# Designing a minibinder against a DinB family protein

Our target is a DinB family protein from Alteribacter.

Target sequence: MKTDLLTVKYAMQKLLKETFEGPGKNEIYFTDPGPGAGLLETIERINAREASMILPSSQASIAAHVHHTLYHLQVMNAGLLNEDRQVDWSLSWKIHEVDEGTWQAFKSQLKEEYDSFNETLEKIEWTEQQTLYASAALAHCAYHLGSLKQLIAQLP

Starting binder sequence: GGYKTKEAFDAAKAKAEALIAIIKKTGDKDVKKLAIEELQKVMSKMTLKQQHEALDSLKDPLDAEIYALVMHGPPDLDKLIERIKKAN

Structure prediction before any mutation:
């Protein structure tokens, strides 16, 4: 059903935008109202030392969570493009501490992957599999946005 | 990427099943850690589609749960072992 799949694409793009960029002026579905609620701005104010801290609610640092989110998004993006690549989920969690250069690279790579993912959503054929991969990416990114906000609230 | 032939993938699935059996049976923590690490290595050579197909092929629900925990469970190996013990 071509019309139904275009509606799903629109919904995915809108919710992904809220996840990464925060709520629009008059349109809020699940993020906290106010500026800087999205994933990109949430991590913008965090420096490498803060990103490397182990905080009470997780054995993984903020940097580890960001890297894991990026890795998962990369895997889903490749899946949407039908790219046959190996997936090692243990590598998604290999990061513990980061220096400032690495931390800035992770933030830039996350932005770049978000932009690439949006381009992918524009050009794919929407099948049940693509819908599932896009939905999984959206849910996972929103899940980690919530986790990151809790970790950031624990910074001294 | 991934296993390139049906034969290579079937062998990987059989190895994964054997490693899960070791993980379930052993009371030795060091043997359990080695089996988990080897299972992670086998799984890391699979594509996402192959990982899901291997999971779907496991007939015992406990085997499937252990496979899923090793694939997506906590990165800390001691914490992962505790999760597997609760499932077993």
């Amino acid at each position: 059903m071509k019309t139904d799949l275009l509606t799903v694409k629109y919904a995915m793009q809108k919710l992904l935008k809220e996840t990464f960029e925060g709520p629009g002026k008059n349109e809020i579905y699940f993020t906290d109202p106010g500026p800087g609620a999205g994933l990109l701005e949430t991590i913008e104010r965090i420096n490498a030392r803060e990103a490397s801290m182990i905080l009470p609610s997780s054995q993984a640092s903020i940097a580890a969570h960001v890297h894991h989110t990026l890795y998962h998004l990369q895997v889903m993006n490749a899946g949407l493009l039908n790219e046959d690549r190996q997936v090692d989920w243990s590598l998604s969690w290999k990061i513990h501490e980061v220096d400032e250069g690495t931390w800035q690279a992770f933030k830039s790579q996350l932005k770049e992957e978000y932009d690439s993912f949006n381009e992918t959503l524009e050009k794919i054929e929407w099948t049940e599999q693509q819908t599932l991969y896009a939905s999984a990416a959206l849910a996972h990114c929103a899940y980690h946005l919530g986790s990151l906000k809790q970790l950031i609230a624990q910074l001294p | 990427g991934g296993y390139k032939t049906k034969e290579a993938f079937d062998a990987a699935k059989a190895k994964a099943e054997a490693l899960i059996a070791i993980i379930k049976k052993t009371g030795d923590k060091d043997v359990k850690k080695l089996a988990i690490e080897e299972l992670q290595k086998v799984m890391s050579k699979m594509t996402l589609k192959q990982q899901h197909e291997a999971l779907d092929s496991l007939k015992d629900p406990l085997d499937a749960e252990i496979y899923a925990l090793v694939m997506h469970g906590p990165p800390d190996l001691d914490k992962l072992i505790e999760r597997i013990k609760k499932a077993n």

Every structure and binding outcome here comes from computational prediction, and none has been measured in an experiment.

## The loop between helices 2 and 3, and its flanks

We begin with L48→K, and predicted binding is greatly reduced. In the starting design, L48 sits in the binder's helix 3 and rests against target Y133. With lysine there, the binder has no reliable placement on the target. The likely problem is a charge pushed into largely hydrophobic surroundings. The starting design remains the parent, the best design so far, on which the next round builds.

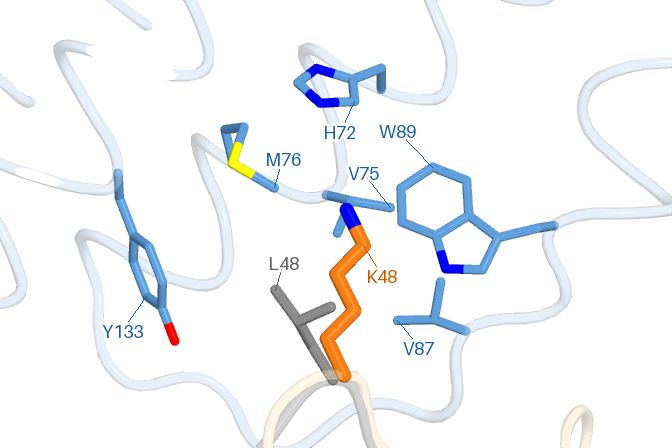
L48→K laid onto the parent's pose, with the old side chain gray, the new one orange, and target residues including V75, M76, W89 and Y133 blue. Dashes in these pictures mark polar contacts in a single prediction; only those that persist from model to model count as bonds in the text.

Next comes S44→F, which sharply reduces predicted binding. S44, in helix 2, makes a backbone hydrogen bond with target Q86 and lies against target D88. The variant's position is too uncertain to read contacts from, but a phenyl ring may simply be too large for the space serine occupies. We keep S44.

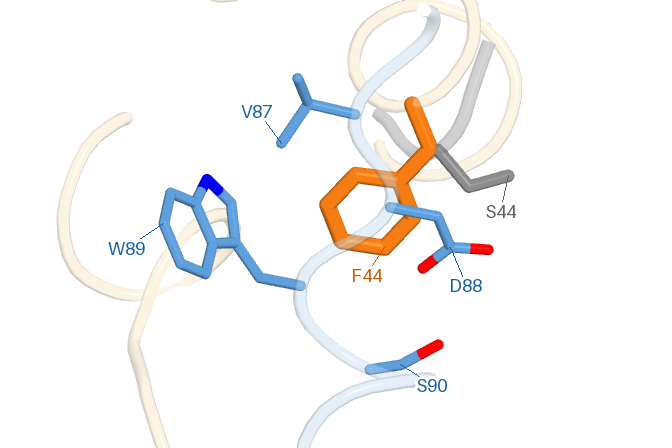
S44→F beside target V87, D88, W89 and S90.

With G1→L + S44→T + K45→H, predicted binding is again greatly reduced. In the parent, G1 forms a backbone-to-backbone hydrogen bond with target D84, S44 bonds to target Q86, and K45 grazes that same glutamine. No convincing complex emerges, so we cannot divide the blame among the replacements, and none is kept.

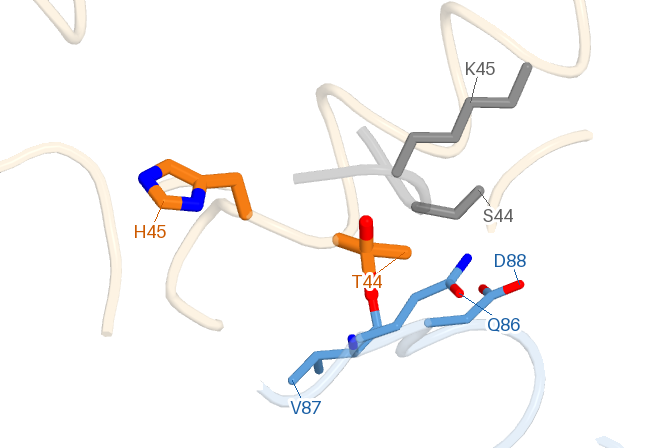
S44→T + K45→H near target Q86, V87 and D88.

Now take M46→I + T47→I + D76→Q: a large reduction in predicted binding. All are loop positions. M46 pairs its backbone with that of target V87, T47 leans on target D84 and R85, and D76 just reaches target Q59. Branched isoleucines might disturb the backbone pairing, but without a dependable pose that is a guess. The parent stands.

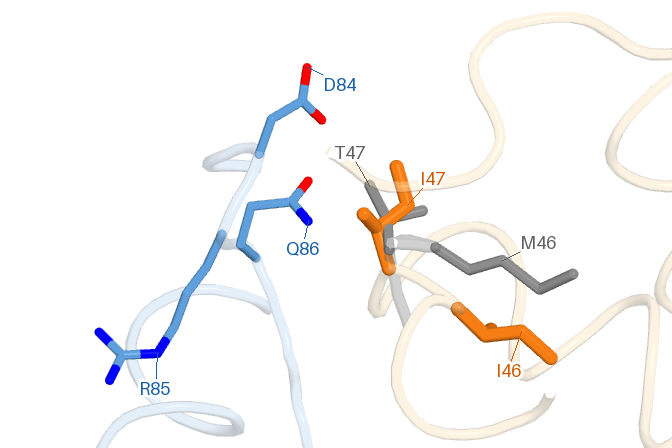
M46→I + T47→I alongside target D84, R85 and Q86.

T47→N on its own reduces predicted binding. The threonine lay against target D84 and R85, while the asparagine variant cannot be placed with confidence. Both side chains are polar, so polarity alone is apparently insufficient, and threonine's shape or the position of its hydroxyl may matter. We retain T47.

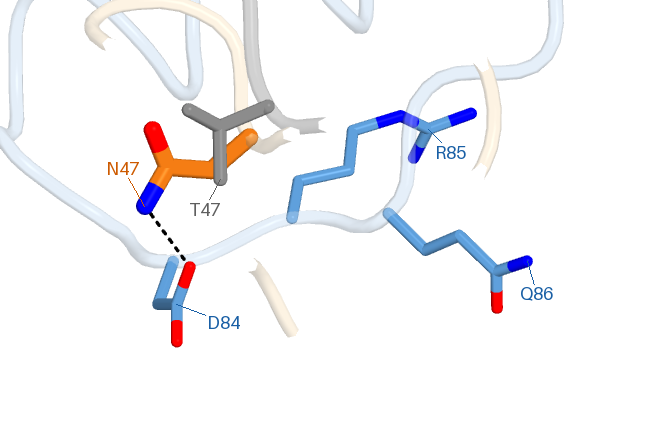
T47→N with target D84, R85 and Q86.

We return to helix 3 with L48→F, and predicted binding is improved. Where leucine rested only on target Y133, phenylalanine reaches target V75, M76, W89 and Y133, and makes backbone hydrogen bonds with target D84 and R85. The ring appears to fill a hydrophobic pocket that leucine only partly occupies, which also fits the result with lysine.

The surrounding contacts adjust too. Binder T47 gains a hydrogen bond to target D84 and a contact with target Q86, while G2 gains a backbone hydrogen bond with that glutamine and G1 loses its bond to target D84. This variant becomes the parent.

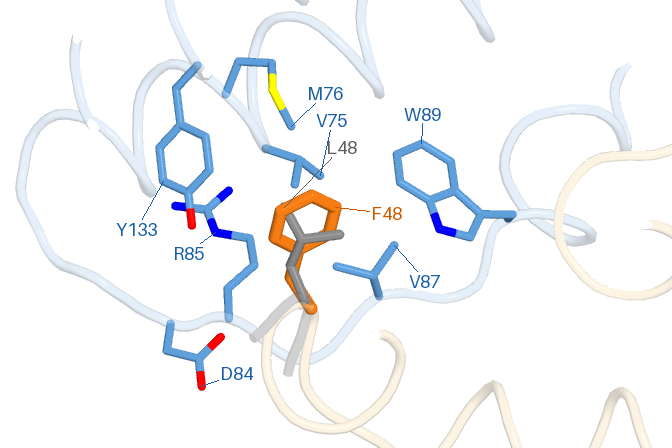
L48→F among target V75, M76, D84, R85, V87, W89 and Y133.

## Helix 4 and positions away from the target

The next round, E53→K + E65→Q + H72→D, improves predicted binding. Positions 53, in helix 3, and 65, in helix 4, have no persistent contact with the target before or after. Binder H72, also in helix 4, rested on target W89, whereas aspartate only skims target H68, W89, S90 and W93. Contact with target Q59 meanwhile shifts from binder D76 to P75.

A smaller residue beside the tryptophans may help, or the redistributed surface charge may, but this round cannot separate them. All three replacements go forward.

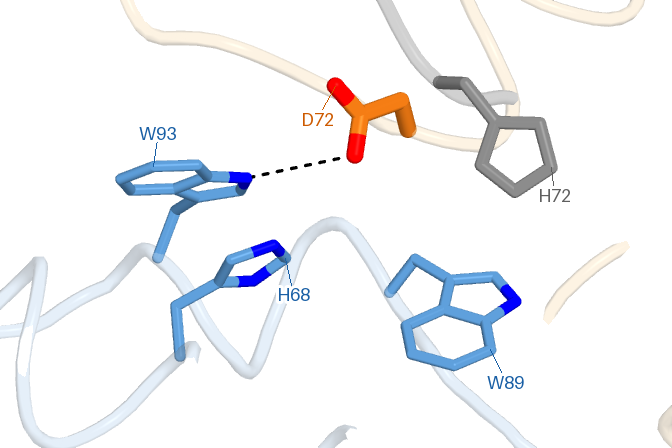
Binder H72→D facing target H68, W89 and W93.

Predicted binding is also improved by L69→A + K85→L. These binder positions, in helices 4 and 5, make no lasting target contact in either form, and the only change at the interface is that M71 eases away from target W89. The contacts do not explain the gain. Both replacements join the parent.

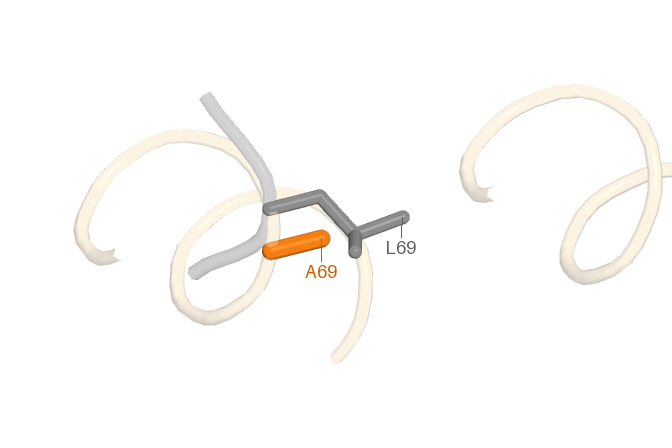
L69→A, with no target residue near enough to draw.

## The faces that meet the target's loop and tryptophans

K45→A + T47→Y + K79→H leaves predicted binding greatly reduced. Position 45 still grazes target Q86, position 79 in helix 5 loses a faint contact with target Q59, and F48 gains one with target V87. Tyrosine at 47 still lies along target D84, R85 and Q86, but threonine's hydrogen bond to D84 is gone.

That loss is a plausible cause, since tyrosine holds its hydroxyl much farther from the backbone, though the other replacements could contribute. We discard the set.

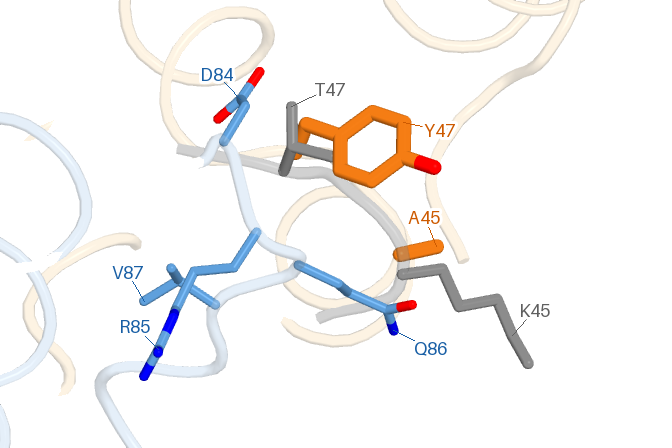
K45→A + T47→Y along target D84, R85, Q86 and V87.

For M46→F + Q51→L + P74→V, predicted binding is reduced. Position 46 keeps its backbone pairing with target V87, and loop position 74 stays at the fringe of target W93. The clearest change is in helix 3, where Q51 hydrogen bonds to target W89 and the backbone of target V87.

Leucine's side chain can make neither bond and merely rests against V87, as F48 now does too. The added packing seems a poor trade for the amide, although this replacement is not tested alone. We stay with the parent.

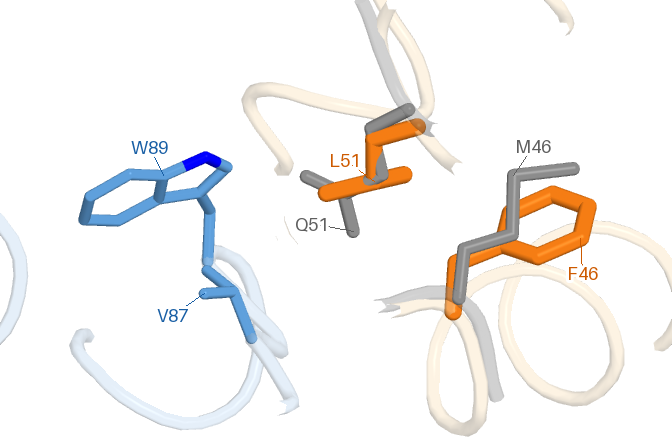
M46→F + Q51→L next to target V87 and W89.

A steep reduction in predicted binding follows S44→I + Q51→E + D76→T. In the parent, S44 meets target Q86 and D88, Q51 bonds to target V87 and W89, and D76 is again touching target Q59. The variant has no trustworthy pose and is dropped. Isoleucine may crowd position 44, while glutamate lacks glutamine's hydrogen bond donor and brings negative charge toward target D88.

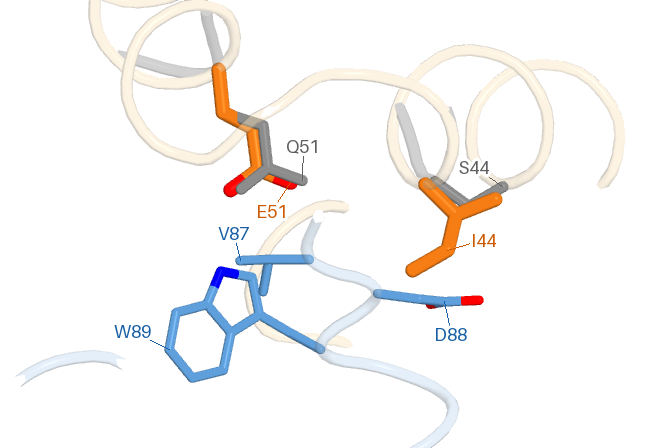
S44→I + Q51→E laid onto the parent's pose, with target V87, D88 and W89.

Moving to helix 4 and the loop after it, M71→F + D76→E reduces predicted binding. Phenylalanine settles against target W89, which methionine only brushed. Glutamate preserves the contact with target Q59, but binder P75 loses its own. More contact with the tryptophan evidently does not guarantee a better design, and neither replacement is kept.

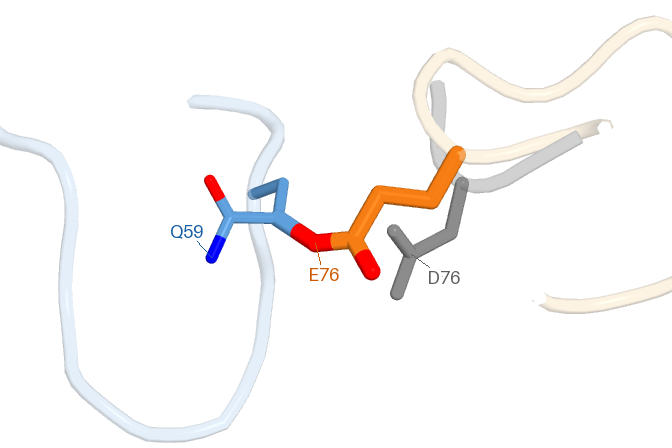
D76→E beside target Q59.

With S44→T + M71→I, predicted binding is strongly reduced. Threonine retains serine's backbone hydrogen bond with target Q86 and its contact with target D88, and isoleucine sits more closely on target W89 than methionine did. These contacts offer no clear explanation. Every larger residue tried at 44 has accompanied a large loss, suggesting little spare room, but position 71 may share the responsibility. The parent holds.

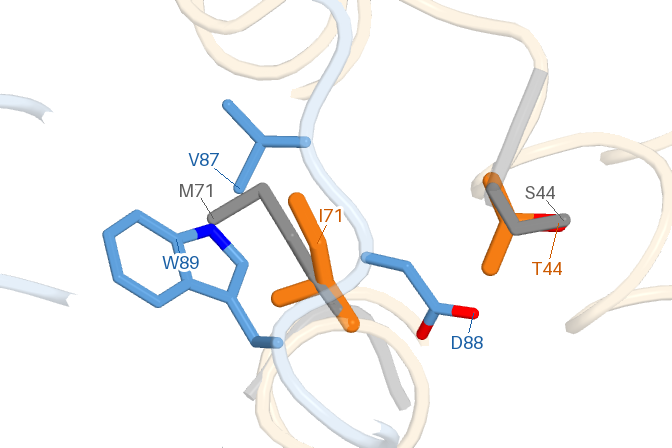
S44→T + M71→I around target V87, D88 and W89.

The single replacement D72→S improves predicted binding. Aspartate lightly touched target H68, W89, S90 and W93, while serine brushes only the tryptophans, and no new bond appears. Perhaps a small, neutral side chain is easier to accommodate beside these rings than a carboxylate, which prefers to stay surrounded by water. S72 enters the parent.

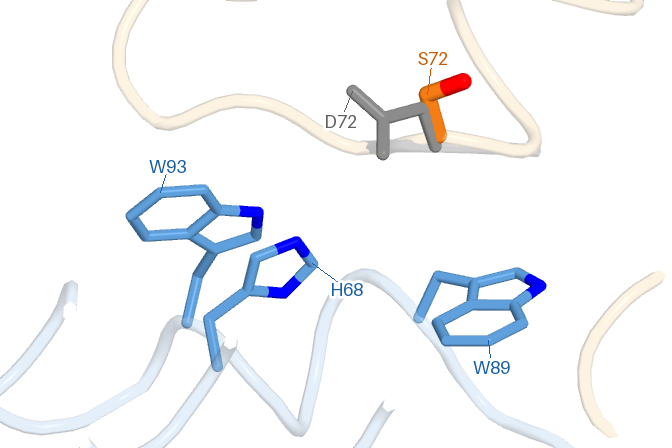
D72→S near target H68, W89 and W93.

## The hydrophobic pocket and its surroundings

Now consider F48→L + K49→R + L85→I, where predicted binding is greatly reduced. Leucine at 48 keeps only the contact with target Y133, giving up the rest of the pocket and the backbone hydrogen bonds. Next door, K49 lay against target D84, with a backbone hydrogen bond to it, and also bonded to target Q129. Arginine instead makes a salt bridge with target D84 and a hydrogen bond to target N82. Binder position 85 stays off the interface.

G2 and T47 also let go of target Q86, while G1 regains target D84. This largely reverses what F48 brought, so the missing ring is the leading suspect. Nothing is carried forward.

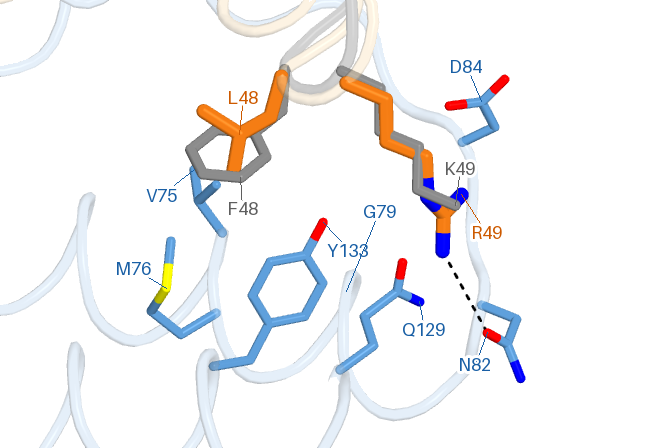
F48→L + K49→R among target V75, M76, N82, D84, Q129 and Y133.

After K45→T, predicted binding is essentially unchanged. Both side chains at this helix 2 position only graze target Q86, which probably explains the tolerance. Binder G2 loses its backbone hydrogen bond with that glutamine at little apparent cost. With no gain to keep, we retain K45.

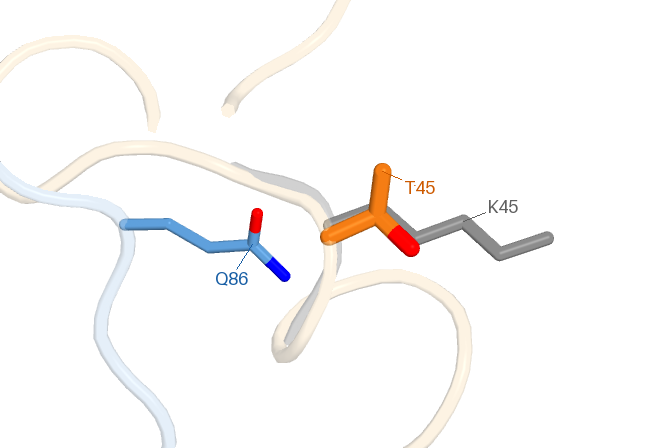
K45→T beside target Q86.

M71→D reduces predicted binding. Methionine and aspartate each make only glancing contact with target W89, so the contacts say little. Aspartate may be a poorer neighbor for an aromatic ring, and it generally supports a helix less well. M71 stays.

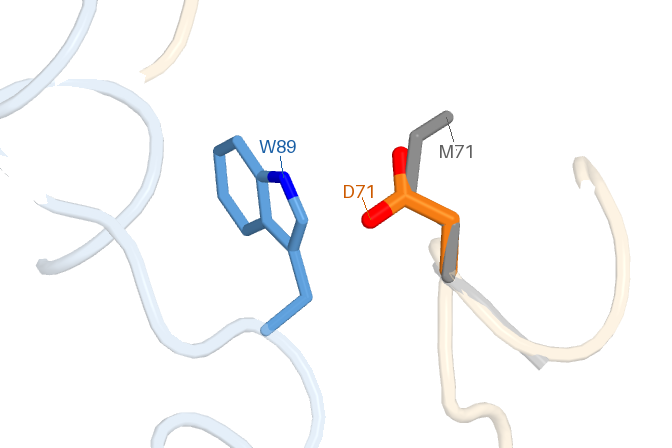
M71→D next to target W89.

With F48→L + A69→L + S72→H, each a return to the starting residue, predicted binding is heavily reduced. Position 69 still has no regular target contact, and position 72 still skims target W89 and W93. Position 48 again retreats to target Y133 alone. G2 and T47 lose target Q86, and K49 loses its backbone hydrogen bond with target D84 as G1 recovers its own.

The repeated pattern points toward F48, although the other reversals may add to the loss. The parent is retained.

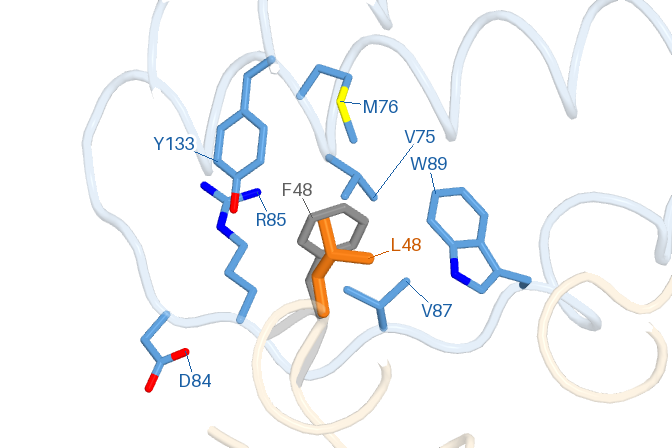
F48→L with target V75, M76, D84, R85, V87, W89 and Y133.

## The whole interface

The best design overall has this sequence: GGYKTKEAFDAAKAKAEALIAIIKKTGDKDVKKLAIEELQKVMSKMTFKQQHKALDSLKDPLDAQIYAAVMSGPPDLDKLIERILKAN

It carries L48→F + E53→K + E65→Q + L69→A + H72→S + K85→L. Its predicted binding is greatly improved over the start, and its interface is modelled with confidence.

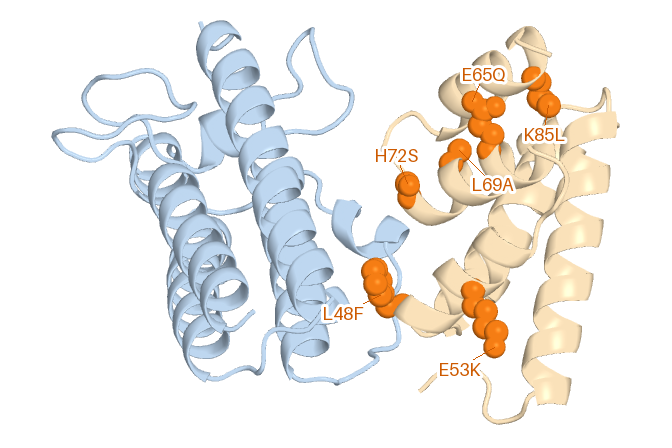
The final complex, with the target pale blue, the binder pale orange, and side chains that differ from the start as orange spheres.

So what does this target want? The predictions favor phenylalanine at binder position 48, filling the pocket of target V75, M76, W89 and Y133. Around it, they favor a polar network along the target's loop from D84 to D88: a small serine at 44, backbone pairing at 46, threonine at 47 and glutamine's amide at 51. K49 adds bonds to target D84 and Q129, though its contribution is never isolated.

Near the target's tryptophans, the predictions favor methionine at 71 and a small, neutral serine at 72, with P75 resting on target Q59, A60 and W93. They argue against lysine or leucine at 48, added bulk at 44, and aspartate at 71 or in place of S72. Designs that give up the hydrogen bonding side chains of T47 or Q51 also fare worse in prediction, even when they gain packing elsewhere.